Side-chain substitutions in a minibinder for a primase/polymerase domain

The target is the DNA primase/polymerase bifunctional N-terminal domain-containing protein from Actinomycetes.

Target sequence: MLSRLQPRLSGSHARRFRRRAREYAAHQWPVAALAVPRLGRCPCERGDCIEPHLLDGTTINDPEQAEETWADHGWGIALITSRFDIVDLPARYGAFLHEQLNTRCPTATVPHDRRWHFVMEPGSVDADLVAAAGGVLHSGPDDWIAASPTRIDAGFRIGWIVPPVHTQWRAYRRSDAVGALLLG

Starting binder sequence: MSEEEEKVKEIEELLEKLYKKDPNDPEVESFYRFFRFALRTGNEEKKEKAFDFLIRVLRWILR

Computed backbone of the complex, before any changes:
């Protein structure tokens, strides 16, 4: 009865989630259903969850399966970091890096946490430098980030500043000279 | 003065300017933490990259 603990999304809102989840999967950006707790309730039905978490362990790479998964549910969308790394940075570091990358990197903002996410080629980033900057490097099949159009807090939607389509759905490549400041 | 000593001096000056501009800015502490990381790393290539990054971001903030 997990779906009955979440308000059903409006028709246009639900279509947005289905379309986006399908779109991620169609470009081989793996997705998973994200349980986002709200007002003391969690769609996982385990009561007092206070942080977003994966609903189950199923990674979805098939666009038809993605469409089915988000057909009638208000789950958030997680991107699984099995095919790329995600660099999470505090806002000032993120804003600077975004300017240096000159729209070559798929880039999202997480307004609630004042964080920026950068989609990077696997193994292209020095984890120690990211951590020292107060960031987090998300890497491997067991890690994830909440992705557009997910809302973690009421009224704050995660959004792309540099949409994946702008880079033809390619993670940032190390060969670009500006990115060398954070790359190993 | 060595190139590294020049970079360290510049970072110290930039951090002082940032602190004076807003002593209660929580991001100032994050920049000091990054600077300490760079000073303590045993990897010379990482140290140079960290110093260069820090100088560029601090100059950008204070421009």
């Amino acid at each position: 009865m997990l779906s009955r603990l979440q308000p059903r999304l409006s028709g246009s809102h639900a279509r947005r989630f289905r379309r986006r989840a399908r779109e991620y999967a169609a470009h081989q950006w793996p997705v998973a259903a994200l349980a986002v707790p709200r007002l003391g309730r969690c769609p996982c039905e385990r009561g007092d969850c206070i942080e977003p978490h994966l609903l189950d362990g199923t990674t979805i790479n098939d666009p038809e399966q993605a469409e089915e998964t988000w057909a009638d549910h208000g789950w958030g969308i997680a991107l699984i970091t099995s095919r790329f790394d995600i660099v999470d940075l505090p806002a000032r570091y993120g804003a600077f890096l975004h300017e240096q990358l000159n729209t070559r990197c798929p880039t999202a903002t997480v307004p609630h946490d004042r964080r920026w996410h950068f989609v990077m080629e696997p193994g292209s980033v020095d984890a120690d430098l990211v951590a020292a900057a107060g960031g987090v490097l998300h890497s491997g099949p067991d890690d994830w980030i909440a992705a557009s159009p997910t809302r973690i807090d009421a009224g704050f939607r995660i959004g792309w500043i540099v949409p994946p389509v702008h880079t033809q759905w390619r993670a940032y490549r190390r060969s670009d000279a500006v990115g060398a400041l954070l790359l190993g | 003065m060595s190139e590294e000593e020049e970079k360290v001096k510049e970072i110290e000056e930039l951090l002082e300017k940032l602190y004076k501009k807003d002593p209660n800015d929580p991001e100032v502490e994050s920049f000091y933490r990054f600077f300490r990381f760079a000073l303590r790393t045993g990897n010379e290539e990482k140290k140079e990259k960290a110093f260069d990054f820090l100088i560029r971001v601090l100059r950008w903030i204070l421009r």

All structures and binding effects here are model predictions, so experiments might show something different.

Variant 1. What happens with p.Phe34Ala + p.Phe37His, both in the binder's second helix? Prediction: Affinity is lower than for the starting design, which remains the reference. Binder Phe34 lies against target Leu129, Ala132 and Ala133, and Phe37 against target Asp128, Leu129 and Ala132. The variant cannot be placed reliably on the target. Alanine is much smaller and histidine more polar, so the pair probably covers this largely nonpolar patch poorly.

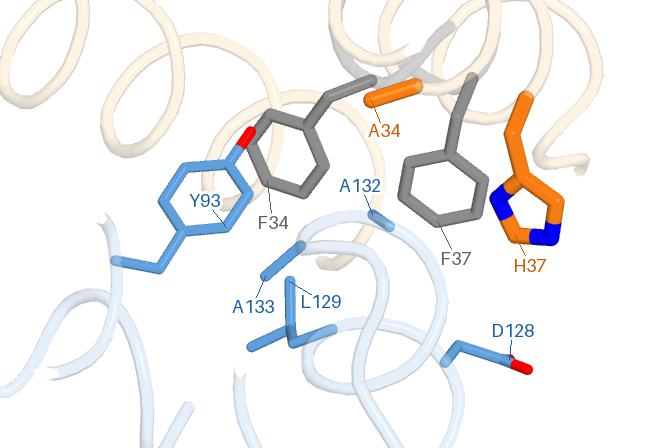
Substitutions p.Phe34Ala + p.Phe37His near target Tyr93, Leu129, Ala132 and Ala133, with old side chains gray, new ones orange and target residues blue. Only one of the repeated predictions is pictured each time, with dashes for its possible hydrogen bonds; the text follows the consensus of the predictions, so the two can differ.

Variant 2. How does p.Asp22Glu + p.Phe34Leu, in a loop and the second helix, compare? Prediction: The calculation strongly favors it, and it becomes the reference. Binder Asp22 has no lasting contact, whereas the longer Glu22 forms a salt bridge with target Arg92. Leu34 keeps target Ala132 and exchanges Leu129 and Ala133 for Tyr93. Binder Glu27 gives up its salt bridge to target Arg92, instead touching Ala91 and hydrogen bonding to the backbone of both, while Phe37 leaves target Asp128. The binder seems to settle differently, and either substitution could be responsible.

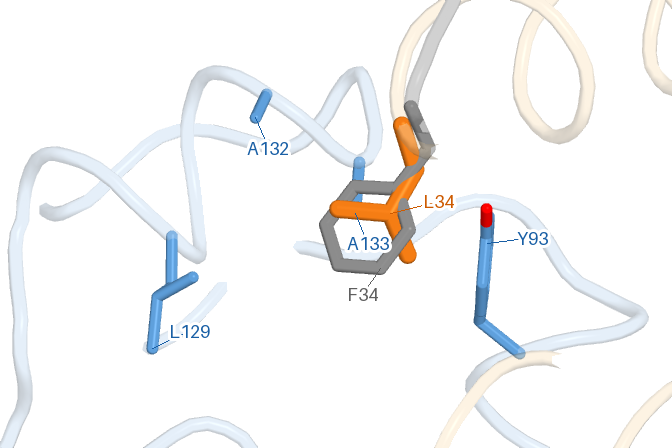
Substitution p.Phe34Leu with target Tyr93, Leu129, Ala132 and Ala133.

Variant 3. What does p.Ser30Asp + p.Phe31Leu do in the second helix? Prediction: Affinity is much lower, so variant 2 stays. Binder Asp30 retains the backbone hydrogen bond that serine makes to target Tyr93. Leu31 still meets that tyrosine but not target Arg92, and Leu34 loses its hold on the tyrosine. Removing a ring and adding a charge may both spoil the fit around target Tyr93.

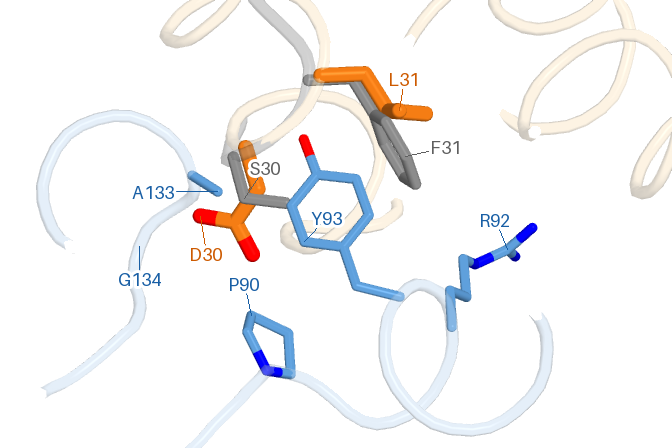
Substitutions p.Ser30Asp + p.Phe31Leu with target Pro90, Arg92, Tyr93 and Ala133.

Variant 4. What follows from p.Leu18Gln + p.Glu27Val, in the first helix and the loop after it? Prediction: The pair is strongly disfavored by the calculation and is dropped. In the reference, binder Glu27 rests on target Pro90, Ala91 and Arg92, hydrogen bonds to the backbone of the latter two, and pairs with Arg114. Valine's side chain can make none of these polar links, which may explain why no dependable pose emerges. Binder Leu18 only grazes target Arg92, though a polar replacement could disturb the binder's own fold.

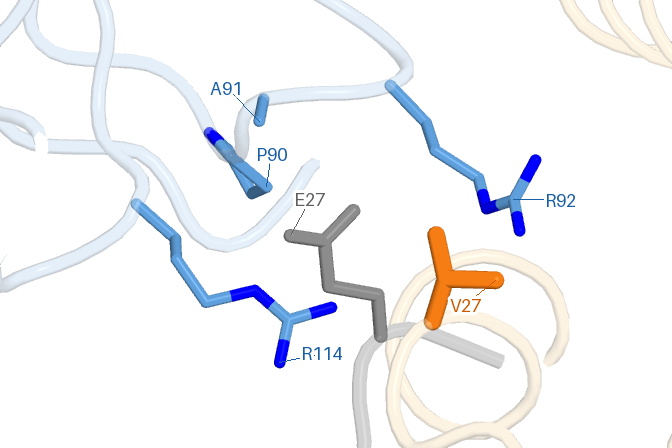
Substitution p.Glu27Val with target Pro90, Ala91, Arg92 and Arg114.

Variant 5. And p.Glu27Asp + p.Phe37Leu? Prediction: Affinity falls far below that of the reference, which stands. The binding position becomes uncertain. Aspartate keeps the charge but is one carbon shorter, perhaps too short to reach the backbone of target Ala91 and Arg92. Leucine also removes the ring that covers target Leu129 and Ala132, so the cause may be shared.

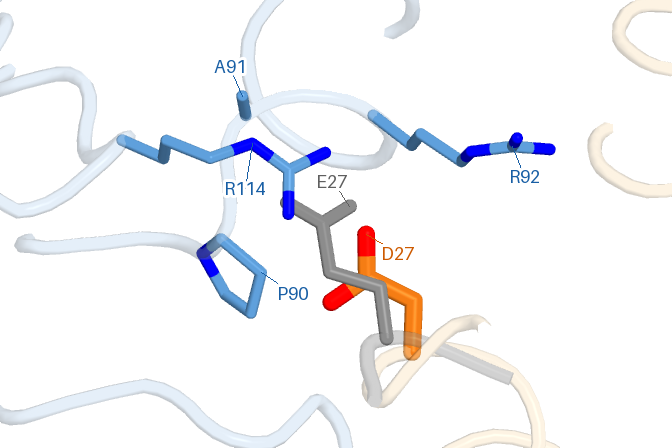
Substitution p.Glu27Asp with target Pro90, Ala91, Arg92 and Arg114.

Variant 6. Where does p.Glu22Asp + p.Phe37Tyr lead? Prediction: Affinity is essentially unchanged, and variant 2 is kept. Binder Asp22 now maintains the salt bridge to target Arg92, and Tyr37 covers target Leu129 and Ala132 as phenylalanine does. Binder Lys49 is no longer near the like-charged target Arg174, without evident benefit. Since aspartate serves here, the gain in variant 2 may owe more to Leu34.

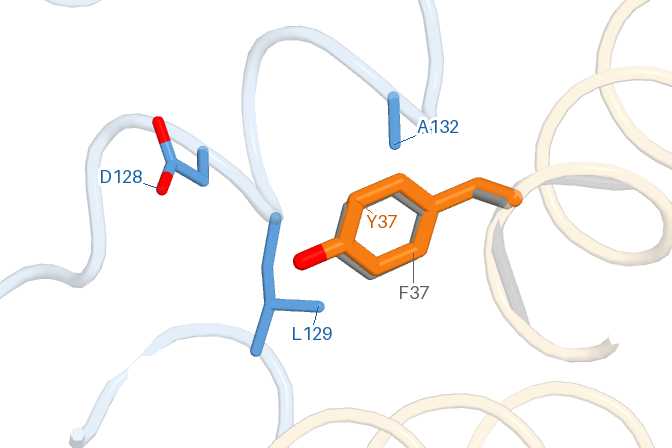
Substitution p.Phe37Tyr with target Asp128, Leu129 and Ala132.

Variant 7. What about p.Glu27Gln + p.Arg33Tyr + p.Phe53Asn, which extends into the third helix? Prediction: The calculation heavily disfavors it, leaving the reference in place. No convincing complex forms. Gln27 lacks the charge that pairs with target Arg114, and Tyr33 replaces an arginine that touches target Ala132 and hydrogen bonds to the Ala131 backbone. Small, polar Asn53 is probably a poor substitute for a ring set against target Tyr93, Phe96 and Leu182. The three effects cannot be separated.

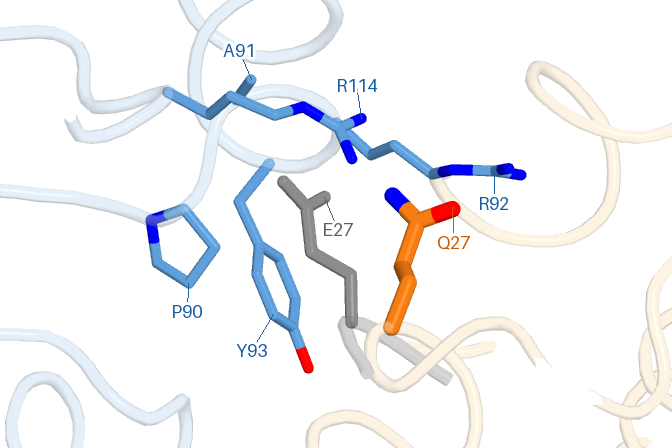
Substitution p.Glu27Gln, overlaid on the reference pose, with target Pro90, Ala91, Arg92 and Arg114.

Variant 8. How does p.Arg33Ser + p.Val57Phe, in the second and third helices, fare? Prediction: Affinity is much higher, making this the reference. Binder Val57 reaches only target Phe96, while Phe57 spans Arg92, Tyr93 and Phe96. Ser33 hydrogen bonds to the backbone of target Ala132, where arginine uses that of Ala131. Binder Asp25 gains a salt bridge to target Arg114, and Leu34 parts from target Tyr93. A ring filling space beside the target's aromatic residues is a plausible reason for the gain, although serine may contribute.

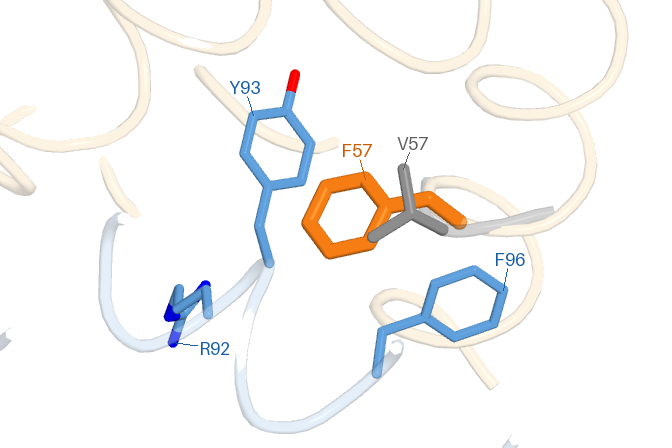
Substitution p.Val57Phe with target Arg92, Tyr93 and Phe96.

Variant 9. What comes of p.Phe31Leu + p.Phe37Trp + p.Ile61Val? Prediction: This set is strongly disfavored, and variant 8 holds. Binder Leu31 again keeps only target Tyr93, bulky Trp37 misses target Leu129, and the shorter Val61 scarcely reaches target Arg92. Binder Glu27 regains a salt bridge to that arginine but loses target Pro90 and its hydrogen bond to Ala91, and the link from Asp25 to target Arg114 breaks. Looser packing at several sites probably adds up.

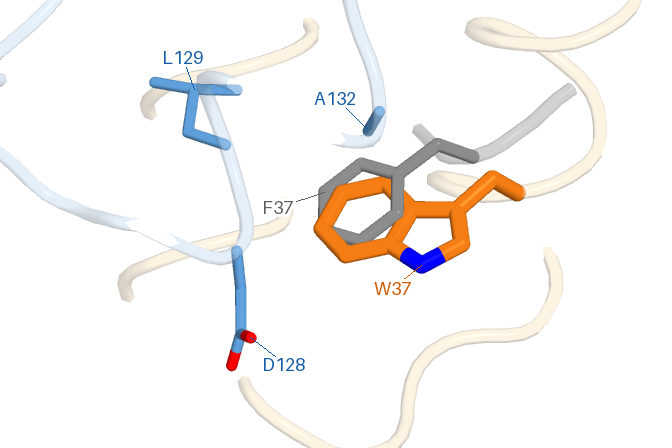
Substitution p.Phe37Trp with target Asp128, Leu129 and Ala132.

Variant 10. What is the effect of p.Lys21Val + p.Phe31Tyr + p.Phe37Tyr? Prediction: Affinity is higher, and all three are carried into the new reference. At the end of the binder's first helix, neither Lys21 nor Val21 makes steady contact. Tyr31 keeps target Tyr93 but not Arg92, and Tyr37 covers the same target Asp128, Leu129 and Ala132 as phenylalanine. Binder Asp25 loses its salt bridge to target Arg114. These contacts do not explain the gain.

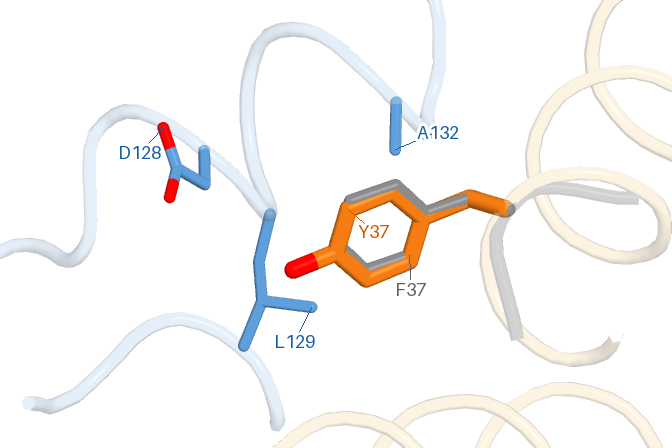
Substitution p.Phe37Tyr with target Asp128, Leu129 and Ala132.

Variant 11. What happens on introducing p.Ser30Tyr + p.Lys46Arg + p.Phe57Tyr? Prediction: Affinity drops sharply, so variant 10 remains. The pose is unreliable. Binder Ser30 sits against target Tyr93, where a large ring may not fit. Arg46 keeps the charge but alters the shape of a lysine paired with target Asp126 and Asp128. Tyr57 brings a hydroxyl toward target Tyr93 and Phe96, which could be costly if it is buried without a partner.

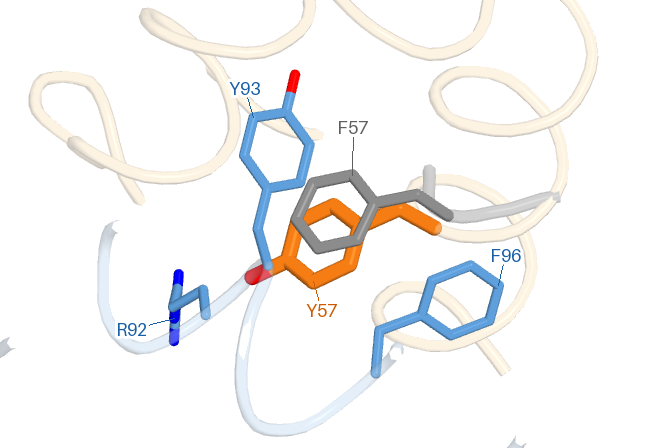
Substitution p.Phe57Tyr, overlaid on the reference pose, with target Arg92, Tyr93 and Phe96.

Variant 12. How does the calculation treat p.Tyr31Asp + p.Ile61Glu? Prediction: It strongly disfavors them, and neither is kept. Both new acids form salt bridges with target Arg92, Asp31 adds hydrogen bonds to target Tyr93, and Glu27 gains a backbone hydrogen bond to the arginine. However, binder Glu22 loses its bridge to that arginine, Glu27 no longer packs against target Ala91, and Arg56 leaves target Phe96. The acids probably compete for one positive charge, and stripping water from them may cost more than their new bonds return.

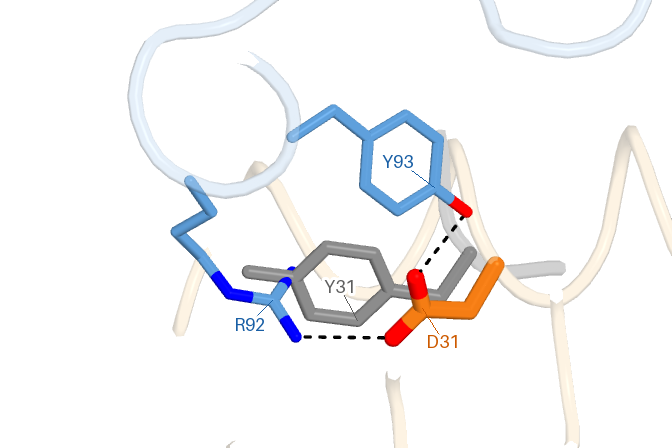
Substitution p.Tyr31Asp with target Arg92 and Tyr93.

Variant 13. What does p.Tyr31Leu + p.Phe53Ser bring? Prediction: Affinity is far lower, and the reference is unchanged. Binder Tyr31 normally meets target Tyr93, and Phe53 lies against target Tyr93, Phe96 and Leu181. With both rings gone, the binder finds no well-defined position, presumably because too much nonpolar packing is lost.

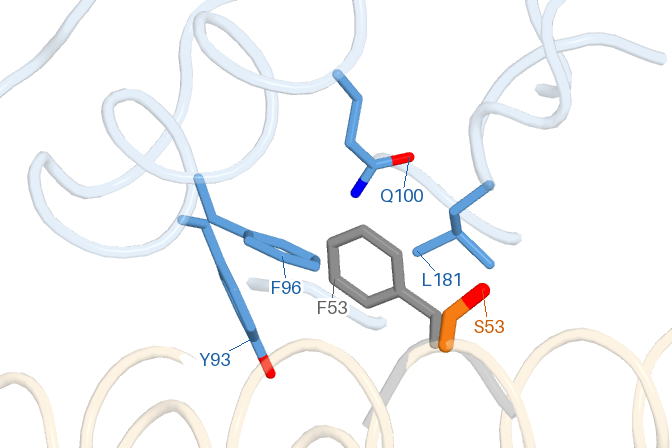
Substitution p.Phe53Ser, overlaid on the reference pose, with target Tyr93, Phe96 and Leu181.

Variant 14. And what of p.Glu22Asp + p.Ser30Arg? Prediction: The calculation comes down heavily against it, so variant 10 stays. No trustworthy pose results. Binder Asp22 is tolerated in variant 6, which points toward Arg30. A long, charged side chain may crowd the spot where serine nestles against target Tyr93.

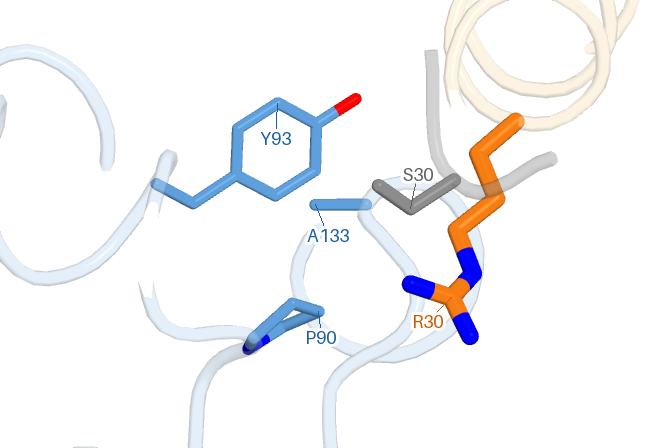
Substitution p.Ser30Arg with target Pro90, Tyr93 and Ala133.

Variant 15. What results from p.Glu22Gln + p.Glu27Arg + p.Lys49Glu? Prediction: Affinity is much lower, and the set is discarded. The complex is poorly defined. Gln22 cannot form a salt bridge with target Arg92, and Arg27 puts a positive charge where glutamate binds the backbone of target Ala91 and Arg92. Glu49 replaces a third-helix lysine resting on target Leu129. Repulsion from the target's arginines is one likely contributor.

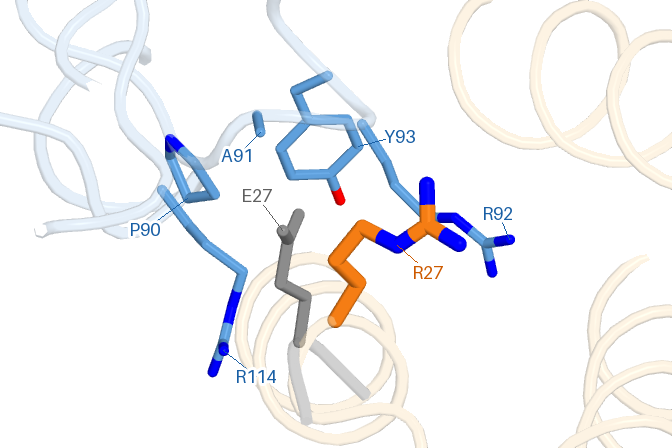
Substitution p.Glu27Arg, overlaid on the reference pose, with target Pro90, Ala91, Arg92 and Arg114.

Variant 16. How does p.Glu22Asp + p.Tyr37Phe compare? Prediction: The calculation shows no real preference, and the reference is retained. Binder Asp22 still pairs with target Arg92, and Phe37 still covers target Asp128, Leu129 and Ala132. Added packing of Asp25 on target Arg92 and Phe53 on target Leu182 makes little difference. With variant 6, this suggests that the gain in variant 10 comes from Val21 or Tyr31.

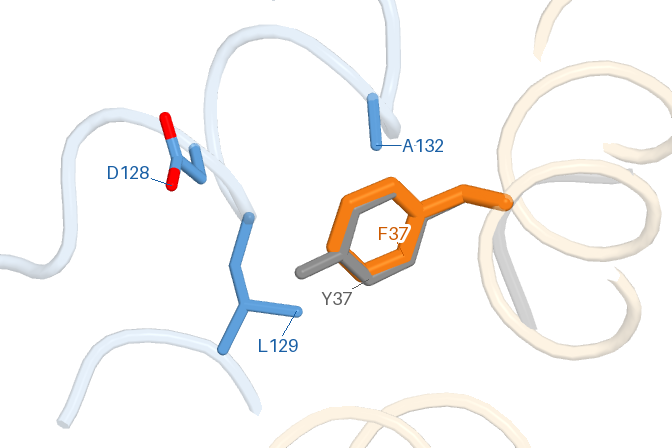
Substitution p.Tyr37Phe with target Asp128, Leu129 and Ala132.

Variant 17. What does p.Glu22Gln + p.Leu54Phe do? Prediction: It is strongly disfavored and is not adopted. Again the binder cannot be placed with confidence. Gln22 removes the charge paired with target Arg92. Binder Leu54, in the third helix, only brushes target Tyr93, so a larger ring might disrupt the binder's own packing. Either could account for the loss.

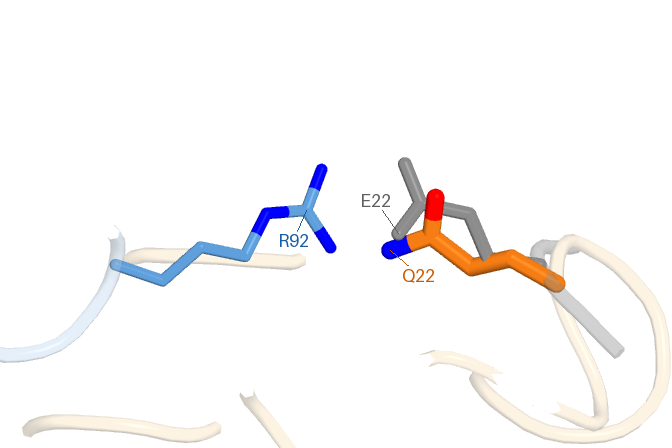
Substitution p.Glu22Gln, overlaid on the reference pose, with target Arg92.

The best design overall is variant 10, with a confidently modelled interface and much higher predicted affinity than the start. It carries p.Lys21Val + p.Asp22Glu + p.Phe31Tyr + p.Arg33Ser + p.Phe34Leu + p.Phe37Tyr + p.Val57Phe.

Final binder sequence: MSEEEEKVKEIEELLEKLYKVEPNDPEVESYYSLFRYALRTGNEEKKEKAFDFLIRFLRWILR

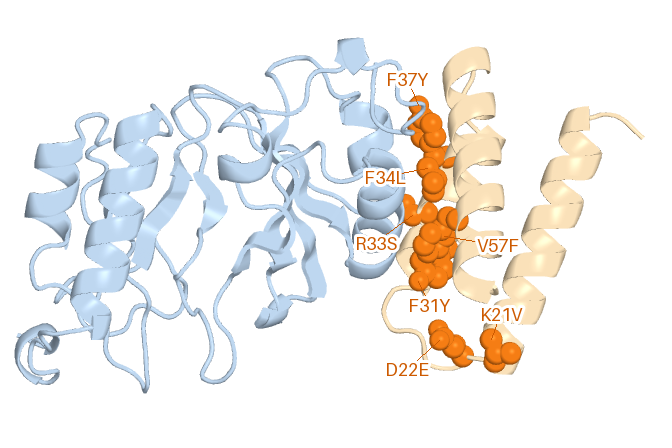
The whole final complex, with the target pale blue, the binder pale orange and side chains that differ from the start as orange spheres.

What does this target want from a binder? Every variant combines substitutions, so preferences at single positions are inferences. Around target Tyr93 and Phe96, the predictions favor rings at binder positions 31, 53 and 57, with a small serine at 30. Over target Leu129 and Ala132, they favor leucine at 34 and either phenylalanine or tyrosine at 37, with serine at 33. Near target Arg92, they favor either acid at 22, glutamate specifically at 27, and nonpolar isoleucine at 61. The modelled interface also retains binder Asp25 paired with target Arg92, Lys46 with target Asp126 and Asp128, and Trp60 against target Ala95, Phe96 and Glu99.

The predictions disfavor designs that replace Glu27, neutralize position 22, put bulk or charge at 30, or exchange the rings at 31 and 53 for smaller side chains. They also disfavor crowding more acids around target Arg92 at the expense of nonpolar packing, even when new salt bridges form.